A tyrosine, with a broad ring and a hydroxyl free to hydrogen bond, stands out among the valines and leucines of this largely hydrophobic patch of beta strands. The target is a bacterial cupin type-2 domain-containing protein, possibly shown as a single domain, and the design is a 63-residue minibinder. All structures and binding effects here come from computation, and none from measurement.

Target sequence: MHKEAAMRRPLNFRPVGIPLGMIGTQVLSAQQTPLKVALLLQTDVVGMEGKEVVVQFSELAPRATSGKHSHPGHEVAYVLEGSGTRDIEGMPPVTARAGDVFYIPSRKVHETKNASTTDPLKLLVFRIHEKGQPITVRIEDLYFWK

Starting binder: QILFFLLGMDGPEFAEFFKSFAEAFESLGPDRRKELIQDMARLIEEPASLEEFQKLVKYYQES

Co-folded model of the target and the binder:
């Protein structure tokens, strides 16, 4: 039995024997979530009792949205890769592209959508917010965009 | 309170700093990214000036 030299990601890329239509289905049903988060830092801030800083990496899958939500604190985000739409309460929606920086004021409802069918949207996120409250107040759950 | 963005930075000042931090982060491999985040954590856990955060970013940009 022979694995072709065409290898995919961490492993097990199989270019033959997989129907084209099923590749998309398998990705959506077996492995993909709308949003992946890697927590890089979470720490108290000396001199600012009751506050914490969070730094995280976020990856929004193709055709996914974060859903409308808010945080009890300020957020700054940098787009590492990809593009999408950012909709912040009280502002017109804007296109977010790699290299863009966005500020979301404390408790503003916001949402990010990735309309790409193939590419993830990757963000580096900094938040400073109140401890002892829900970190995220959701209005809509995460979902895949149709 | 003006100090909520690390020692008195206003929103625009912090956004400019964070852009520089994110650009440095993007240019690094995984091990150096961990080091940068750990160094940032030390500056957040102790009172630090904007200049100290800027020096940290510059140190990693020069690698």
């Amino acid at each position: 039995m022979h694995k072709e030299a065409a290898m995919r990601r961490p492993l097990n890329f199989r270019p033959v024997g997989i129907p084209l239509g099923m590749i998309g289905t398998q990705v959506l049903s077996a492995q993909q979530t709308p949003l992946k988060v890697a927590l890089l830092l979470q720490t108290d801030v000396v001199g600012m009792e009751g506050k914490e800083v969070v730094v995280q990496f976020s990856e929004l899958a193709p055709r996914a949205t974060s859903g409308k939500h808010s945080h009890p604190g300020h957020e700054v985000a940098y787009v590492l890769e990809g593009s999408g739409t950012r909709d912040i309460e009280g502002m017109p929606p804007v296109t977010a592209r790699a290299g863009d920086v966005f500020y979301i004021p404390s408790r503003k409802v916001h949402e990010t959508k990735n309309a790409s069918t193939t590419d993830p949207l990757k963000l580096l996120v900094f938040r400073i917010h109140e401890k002892g409250q829900p970190i995220t107040v959701r209005i809509e759950d995460l979902y895949f965009w149709k | 309170q003006i100090l909520f963005f690390l020692l008195g930075m206003d929103g625009p000042e912090f956004a400019e700093f964070f852009k520089s931090f994110a650009e440095a982060f993007e240019s690094l491999g995984p091990d150096r990214r961990k080091e940068l985040i750990q160094d940032m954590a030390r500056l957040i856990e102790e009172p630090a000036s904007l200049e100290e955060f800027q020096k940290l970013v510059k140190y990693y940009q020069e690698s």

The binder meets the site with two helices and nearby loops. Each round makes its changes in the parent, the best binder so far.

What happens on changing proline 47 to glycine?

Predicted affinity is higher. Pro47, in the loop after the second helix, rests against target Val46, which the glycine only grazes. A gain with less contact may mean that a more flexible backbone lets the neighboring helix settle. This design becomes the parent.

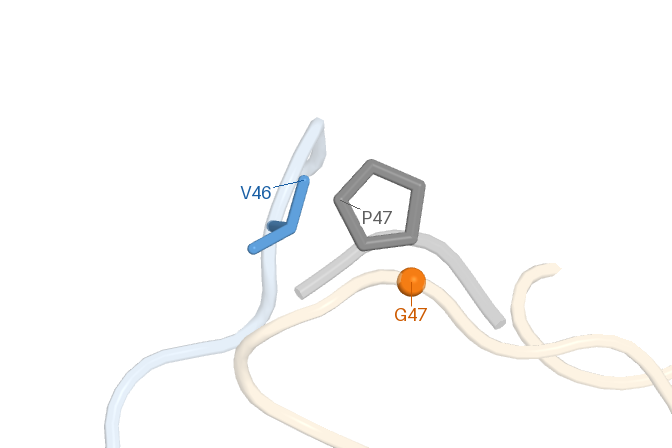
Proline 47 to glycine beside target Val46, with the old side chain gray, the new one orange and target residues blue. In every panel, a dashed line is a polar contact in that particular model; the text counts only contacts that most of the models share.

How does the binder fare with glutamate 23 to serine?

The modelled interaction gets much weaker. Glu23, on the first helix, lies against target Tyr78, and the serine variant cannot be placed reliably on the target. Serine is shorter and less favorable to helices, so it may cost both coverage of the ring and helix stability. Glutamate stays.

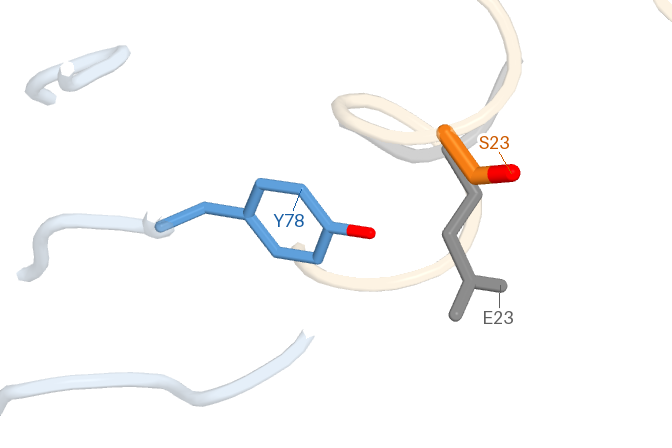
Glutamate 23 to serine, next to target Tyr78.

What does phenylalanine 4 to serine do?

It lowers predicted affinity. Neither residue at this position in the N-terminal loop keeps steady contact with the target. However, binder Phe5 loses target Ile128 and binder Glu26 loses its hydrogen bond to target Tyr78, although binder Phe18 gains target Ala77. Phe4, which is retained, may help position the loop.

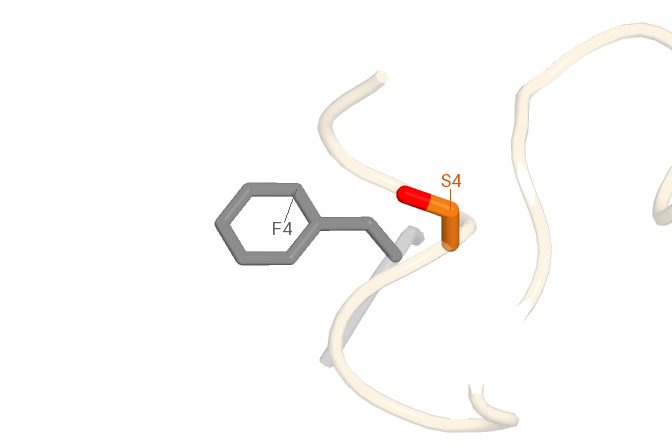
Phenylalanine 4 to serine, with no target residue near enough to draw.

And glycine 11 to glutamate?

Predicted affinity is about the same. Gly11, early in the first helix, only skims target Val76 and Tyr103, whereas glutamate leans on Tyr103. Binder Phe18 gains target Ala77, but binder Lys19 leaves target Val101 and the Glu26 hydrogen bond disappears. Gains and losses seem to cancel, and the parent stands.

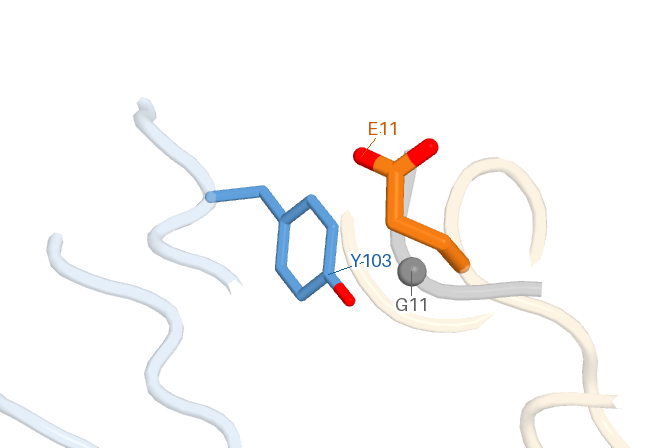
Glycine 11 to glutamate, near target Tyr103.

What comes of phenylalanine 5 to alanine?

Predicted affinity is far lower. Phe5 reaches from the N-terminal loop to target Ile128, and with alanine the binder has no dependable placement. A methyl group cannot cover a branched hydrophobic side chain as a ring can, so the loop probably loses an anchor. Phe5 is kept.

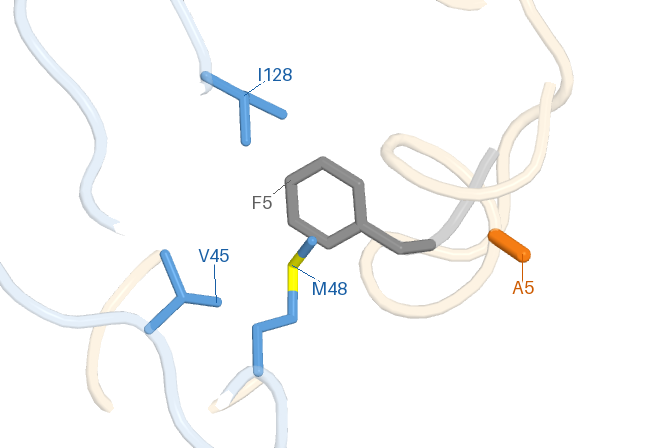
Phenylalanine 5 to alanine, with target Val45, Met48 and Ile128.

What if phenylalanine 5 to alanine comes with phenylalanine 18 to glycine?

The modelled interaction is much weaker than the parent's, and the binder's position is uncertain. Besides the loop's contact with target Ile128, this removes a first-helix ring lying across target Val76, Tyr78, Leu124 and Phe126. That looks costly, but Ala5 alone already causes a large drop, so the effect of Gly18 cannot be separated. Both are discarded.

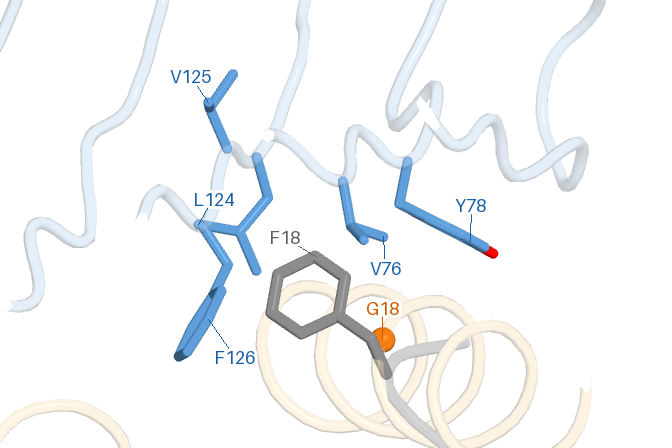
Phenylalanine 18 to glycine, overlaid on the parent's pose, among target Val76, Tyr78, Leu124 and Phe126.

How about leucine 6 to isoleucine with lysine 19 to asparagine?

Predicted affinity falls steeply, and no trustworthy arrangement of the complex emerges. In the parent, loop residue Leu6 brushes target Val45 and Phe126, while Lys19 stretches from the first helix over target Tyr78 and Val101. Asparagine lacks that reach, and isoleucine branches closer to the backbone. Either could be responsible, and neither is kept.

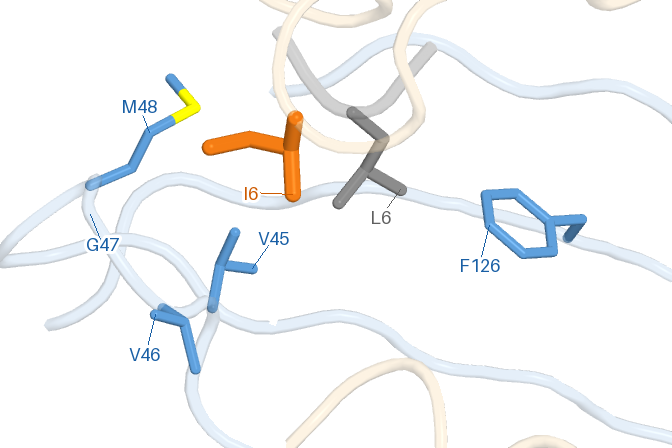
Leucine 6 to isoleucine, near target Val45, Val46, Met48 and Phe126.

Where does leucine 3 to lysine with glycine 11 to glutamine lead?

It leads to a much weaker modelled interaction, with no convincing placement. The original contacts are faint: loop residue Leu3 with target His74, and Gly11 with target Val76 and Tyr103. They explain little, though a new charge beside a hydrophobic patch may be unfavorable. The parent is unchanged.

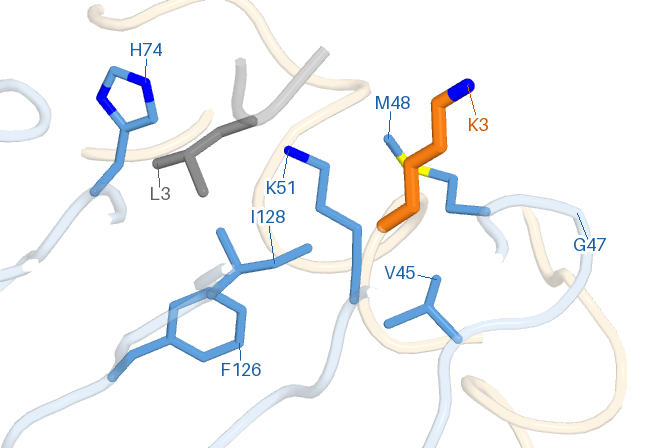
Leucine 3 to lysine, overlaid on the parent's pose, near target Met48, Lys51, His74 and Ile128.

What follows from isoleucine 2 to leucine with phenylalanine 14 to alanine?

Predicted affinity is far lower, and where the binder sits becomes unclear. Ile2, in the loop, hardly reaches target Tyr103, whereas Phe14 on the first helix covers target Val76 and Phe126. Losing the ring is the likelier cause, but neither change is tested alone. Both are dropped.

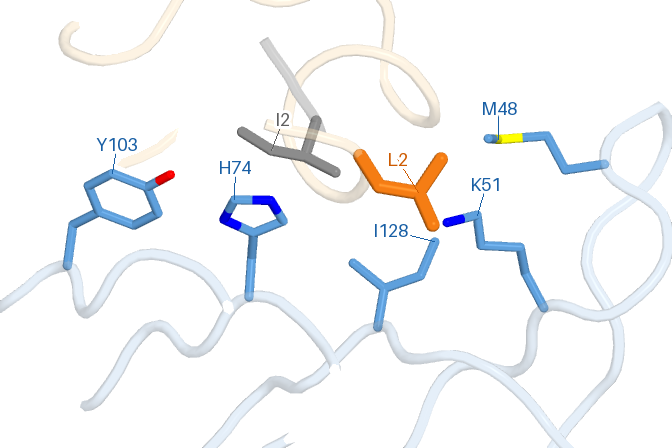
Isoleucine 2 to leucine, overlaid on the parent's pose, near target His74, Tyr103 and Ile128.

What is the effect of phenylalanine 5 to tyrosine with alanine 41 to tryptophan?

The modelled interaction weakens greatly, leaving no reliable pose. Phe5 meets target Ile128, and Ala41 on the second helix sits against target Leu41. A hydroxyl may be hard to bury at the first spot, or tryptophan too bulky for the second. The pair cannot tell us which, and is set aside.

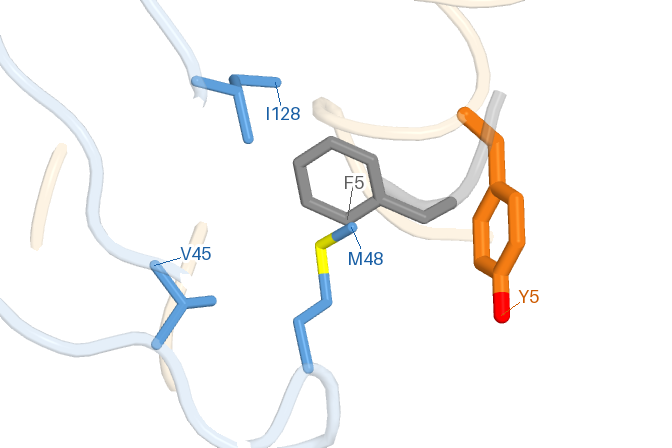
Phenylalanine 5 to tyrosine, with target Val45, Met48 and Ile128.

How does the design respond to phenylalanine 14 to histidine with phenylalanine 18 to arginine?

Its predicted affinity is much lower, and it cannot be positioned with confidence. Both rings contact target Val76 and Phe126, and Phe18 also meets target Tyr78 and Leu124. Polar and charged replacements would give up water for little return on this surface, which plausibly explains their joint cost. The phenylalanines remain.

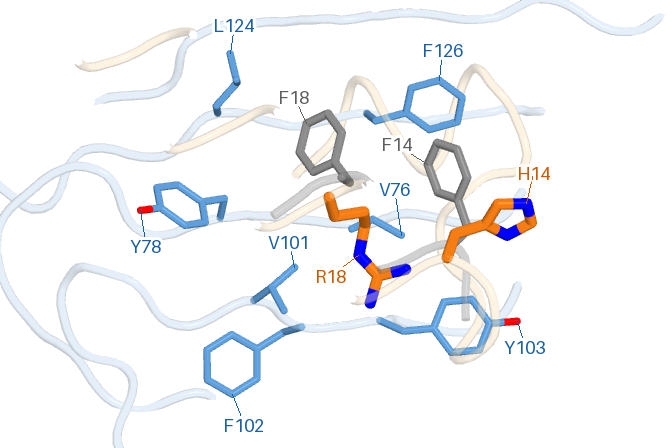
Phenylalanine 14 to histidine and phenylalanine 18 to arginine, overlaid on the parent's pose, facing target Val76, Tyr78, Leu124 and Phe126.

What about glycine 11 to alanine with proline 12 to leucine?

The modelled interaction gets weaker. Pro12 rests on target Tyr103 and Gly11 grazes it, but neither replacement holds a steady contact. Binder Leu6 takes over target Ile128 from Phe5, and the Glu26 hydrogen bond is lost. Small gains at target Ala77 and Leu41 apparently fail to compensate, and the pair is not adopted.

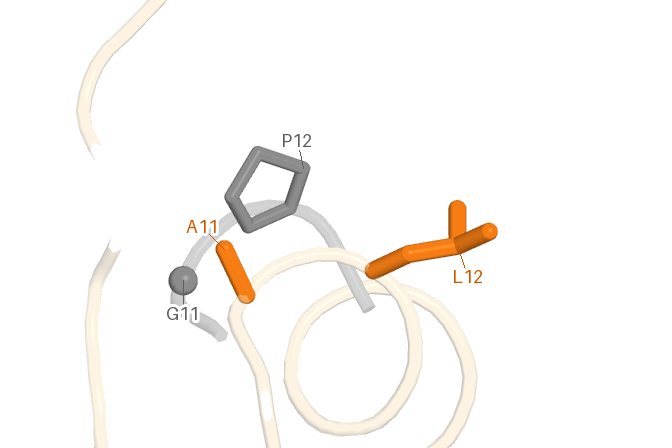
Glycine 11 to alanine and proline 12 to leucine, with the parent overlaid on the new pose and no target residue near enough to draw.

What does phenylalanine 25 to tyrosine bring?

Predicted affinity is much higher. On the first helix, tyrosine keeps the phenylalanine's contacts with target Leu40 and Leu124 and also reaches target Leu80. Binder Glu45 gains packing against target Thr43, while binder Phe14 loses target Val76. No new hydrogen bond appears, so a better fit among the leucines may be the reason. This is the new parent.

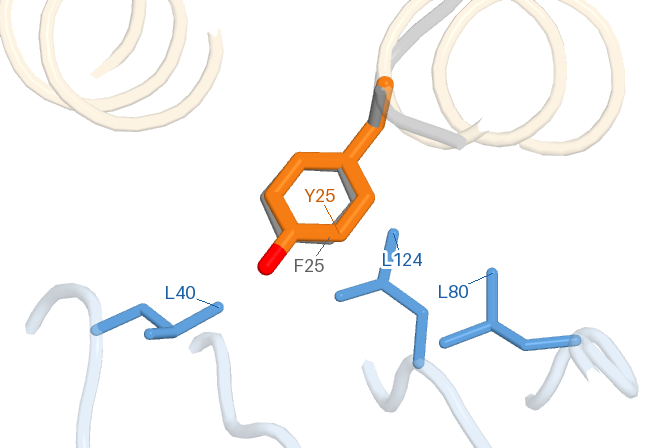
Phenylalanine 25 to tyrosine, among target Leu40, Leu80 and Leu124.

How does glycine 11 to glutamate behave in this parent?

Here the modelled interaction gets far weaker. Glutamate again meets target Tyr103, and binder Phe14 and Phe18 gain contacts, but binder Pro12 loses Tyr103 and binder Ala15 loses target Val76. The Glu26 hydrogen bond also goes, as it did when this change was neutral, so that alone cannot explain the drop. The effect seems to depend on the parent, and glycine stays.

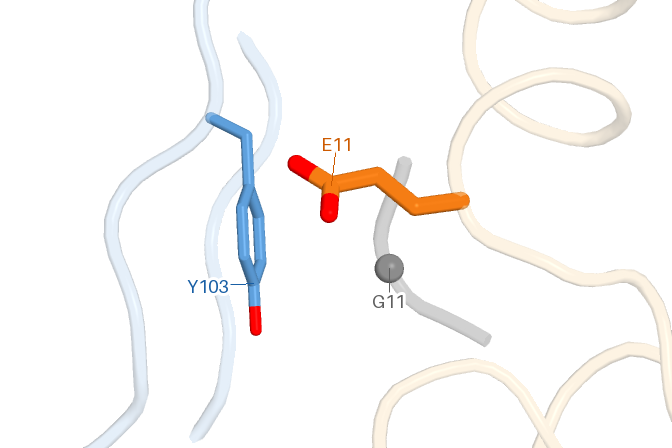
Glycine 11 to glutamate in the Tyr25 parent, beside target Tyr103.

What happens with leucine 7 to alanine and alanine 15 to methionine?

The modelled interaction gets stronger. Loop position 7 has no lasting target contact either way. On the first helix, Ala15 meets only target Val76, while the long, flexible methionine extends to target Val101, Phe102 and Tyr103. Binder Phe5 and Phe14 gain Val76, although binder Pro12 and Met40 lose contacts. Methionine's reach is a plausible cause, but it is not isolated. Both changes enter the parent.

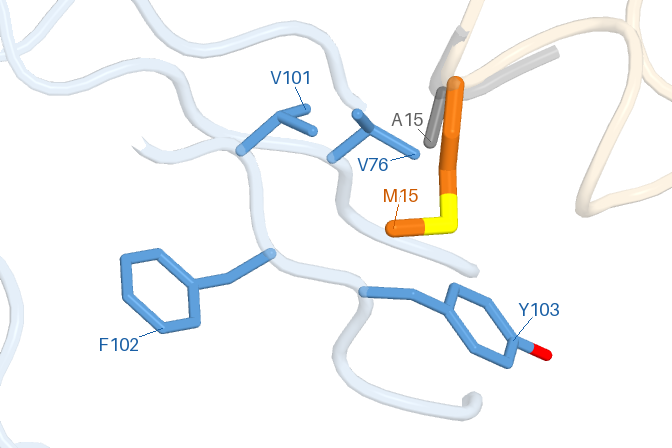
Alanine 15 to methionine, with the earlier binder overlaid on the new pose, by target Val76, Val101, Phe102 and Tyr103.

What results from lysine 19 to leucine?

Predicted affinity drops sharply. In this parent, Lys19 lies along target Tyr78 and hydrogen bonds to the backbone of target Gly99. Leucine does neither, touching target Val101 instead, and binder Phe5 and Met15 lose contacts too. The position seems to need length and a polar tip, consistent with the earlier asparagine variant. Lysine is retained.

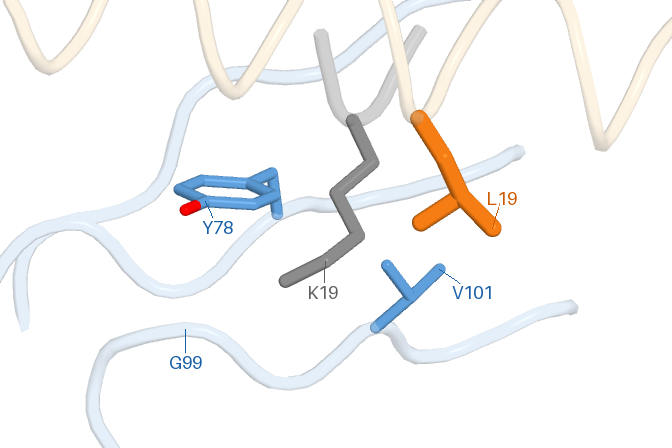
Lysine 19 to leucine, with target Tyr78, Gly99 and Val101.

And isoleucine 44 to alanine?

The modelled interaction becomes much weaker. Ile44, on the second helix, nestles among target Thr43, Val45 and Val53, whereas alanine just brushes target Thr43 and Val46. Binder Met40 and Glu45 also lose packing, suggesting that the branched side chain seats this helix. Isoleucine stays.

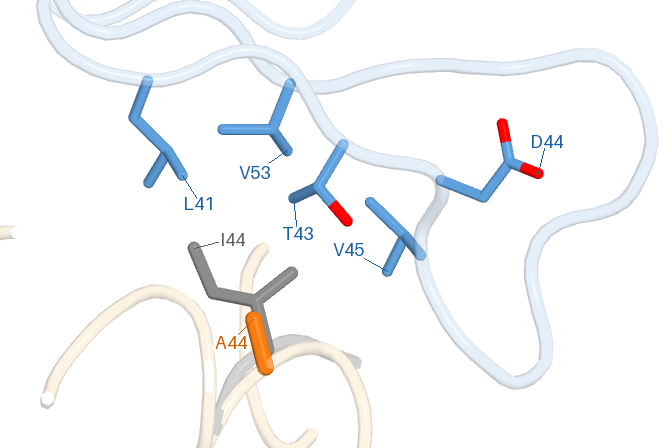
Isoleucine 44 to alanine, among target Leu41, Thr43, Val45 and Val53.

Which design comes out best overall?

It combines proline 47 to glycine, phenylalanine 25 to tyrosine, leucine 7 to alanine and alanine 15 to methionine. Its predicted affinity is far higher than the starting binder's, and its interface is modelled with confidence.

Final binder: QILFFLAGMDGPEFMEFFKSFAEAYESLGPDRRKELIQDMARLIEEGASLEEFQKLVKYYQES

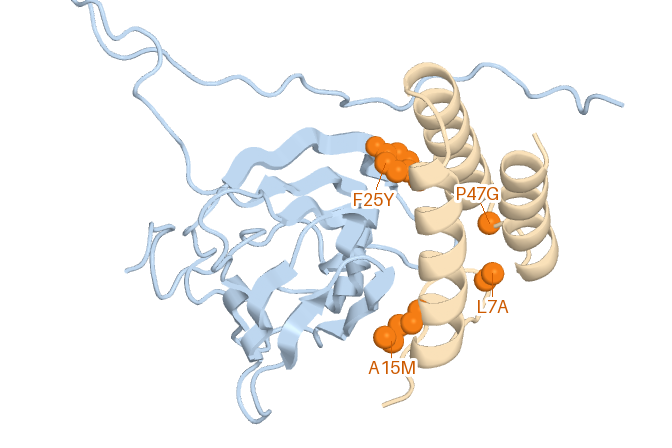
The final complex, with the target pale blue, the binder pale orange and side chains that differ from the start as orange spheres.

What does this target want from a binder?

The predictions favor broad hydrophobic coverage. Binder phenylalanines at 5, 14 and 18 cover the region around target Val76 and Phe126, though the latter two are only changed in pairs. Tyrosine suits binder position 25 among the target's leucines, and isoleucine suits 44 by target Val45 and Val53. Methionine at 15, together with alanine at 7, is also favored, as is glycine at 47.

Around target Tyr78, the models prefer long polar side chains: binder Lys19, Glu23 and, judging from its hydrogen bond alone, Glu26. They argue against shrinking the hydrophobic anchors, making the central rings polar, shortening Glu23 or replacing Lys19 with leucine. Enlarging binder Gly11 brings no predicted gain in any variant tried, and even Phe4, without steady target contact, appears worth keeping.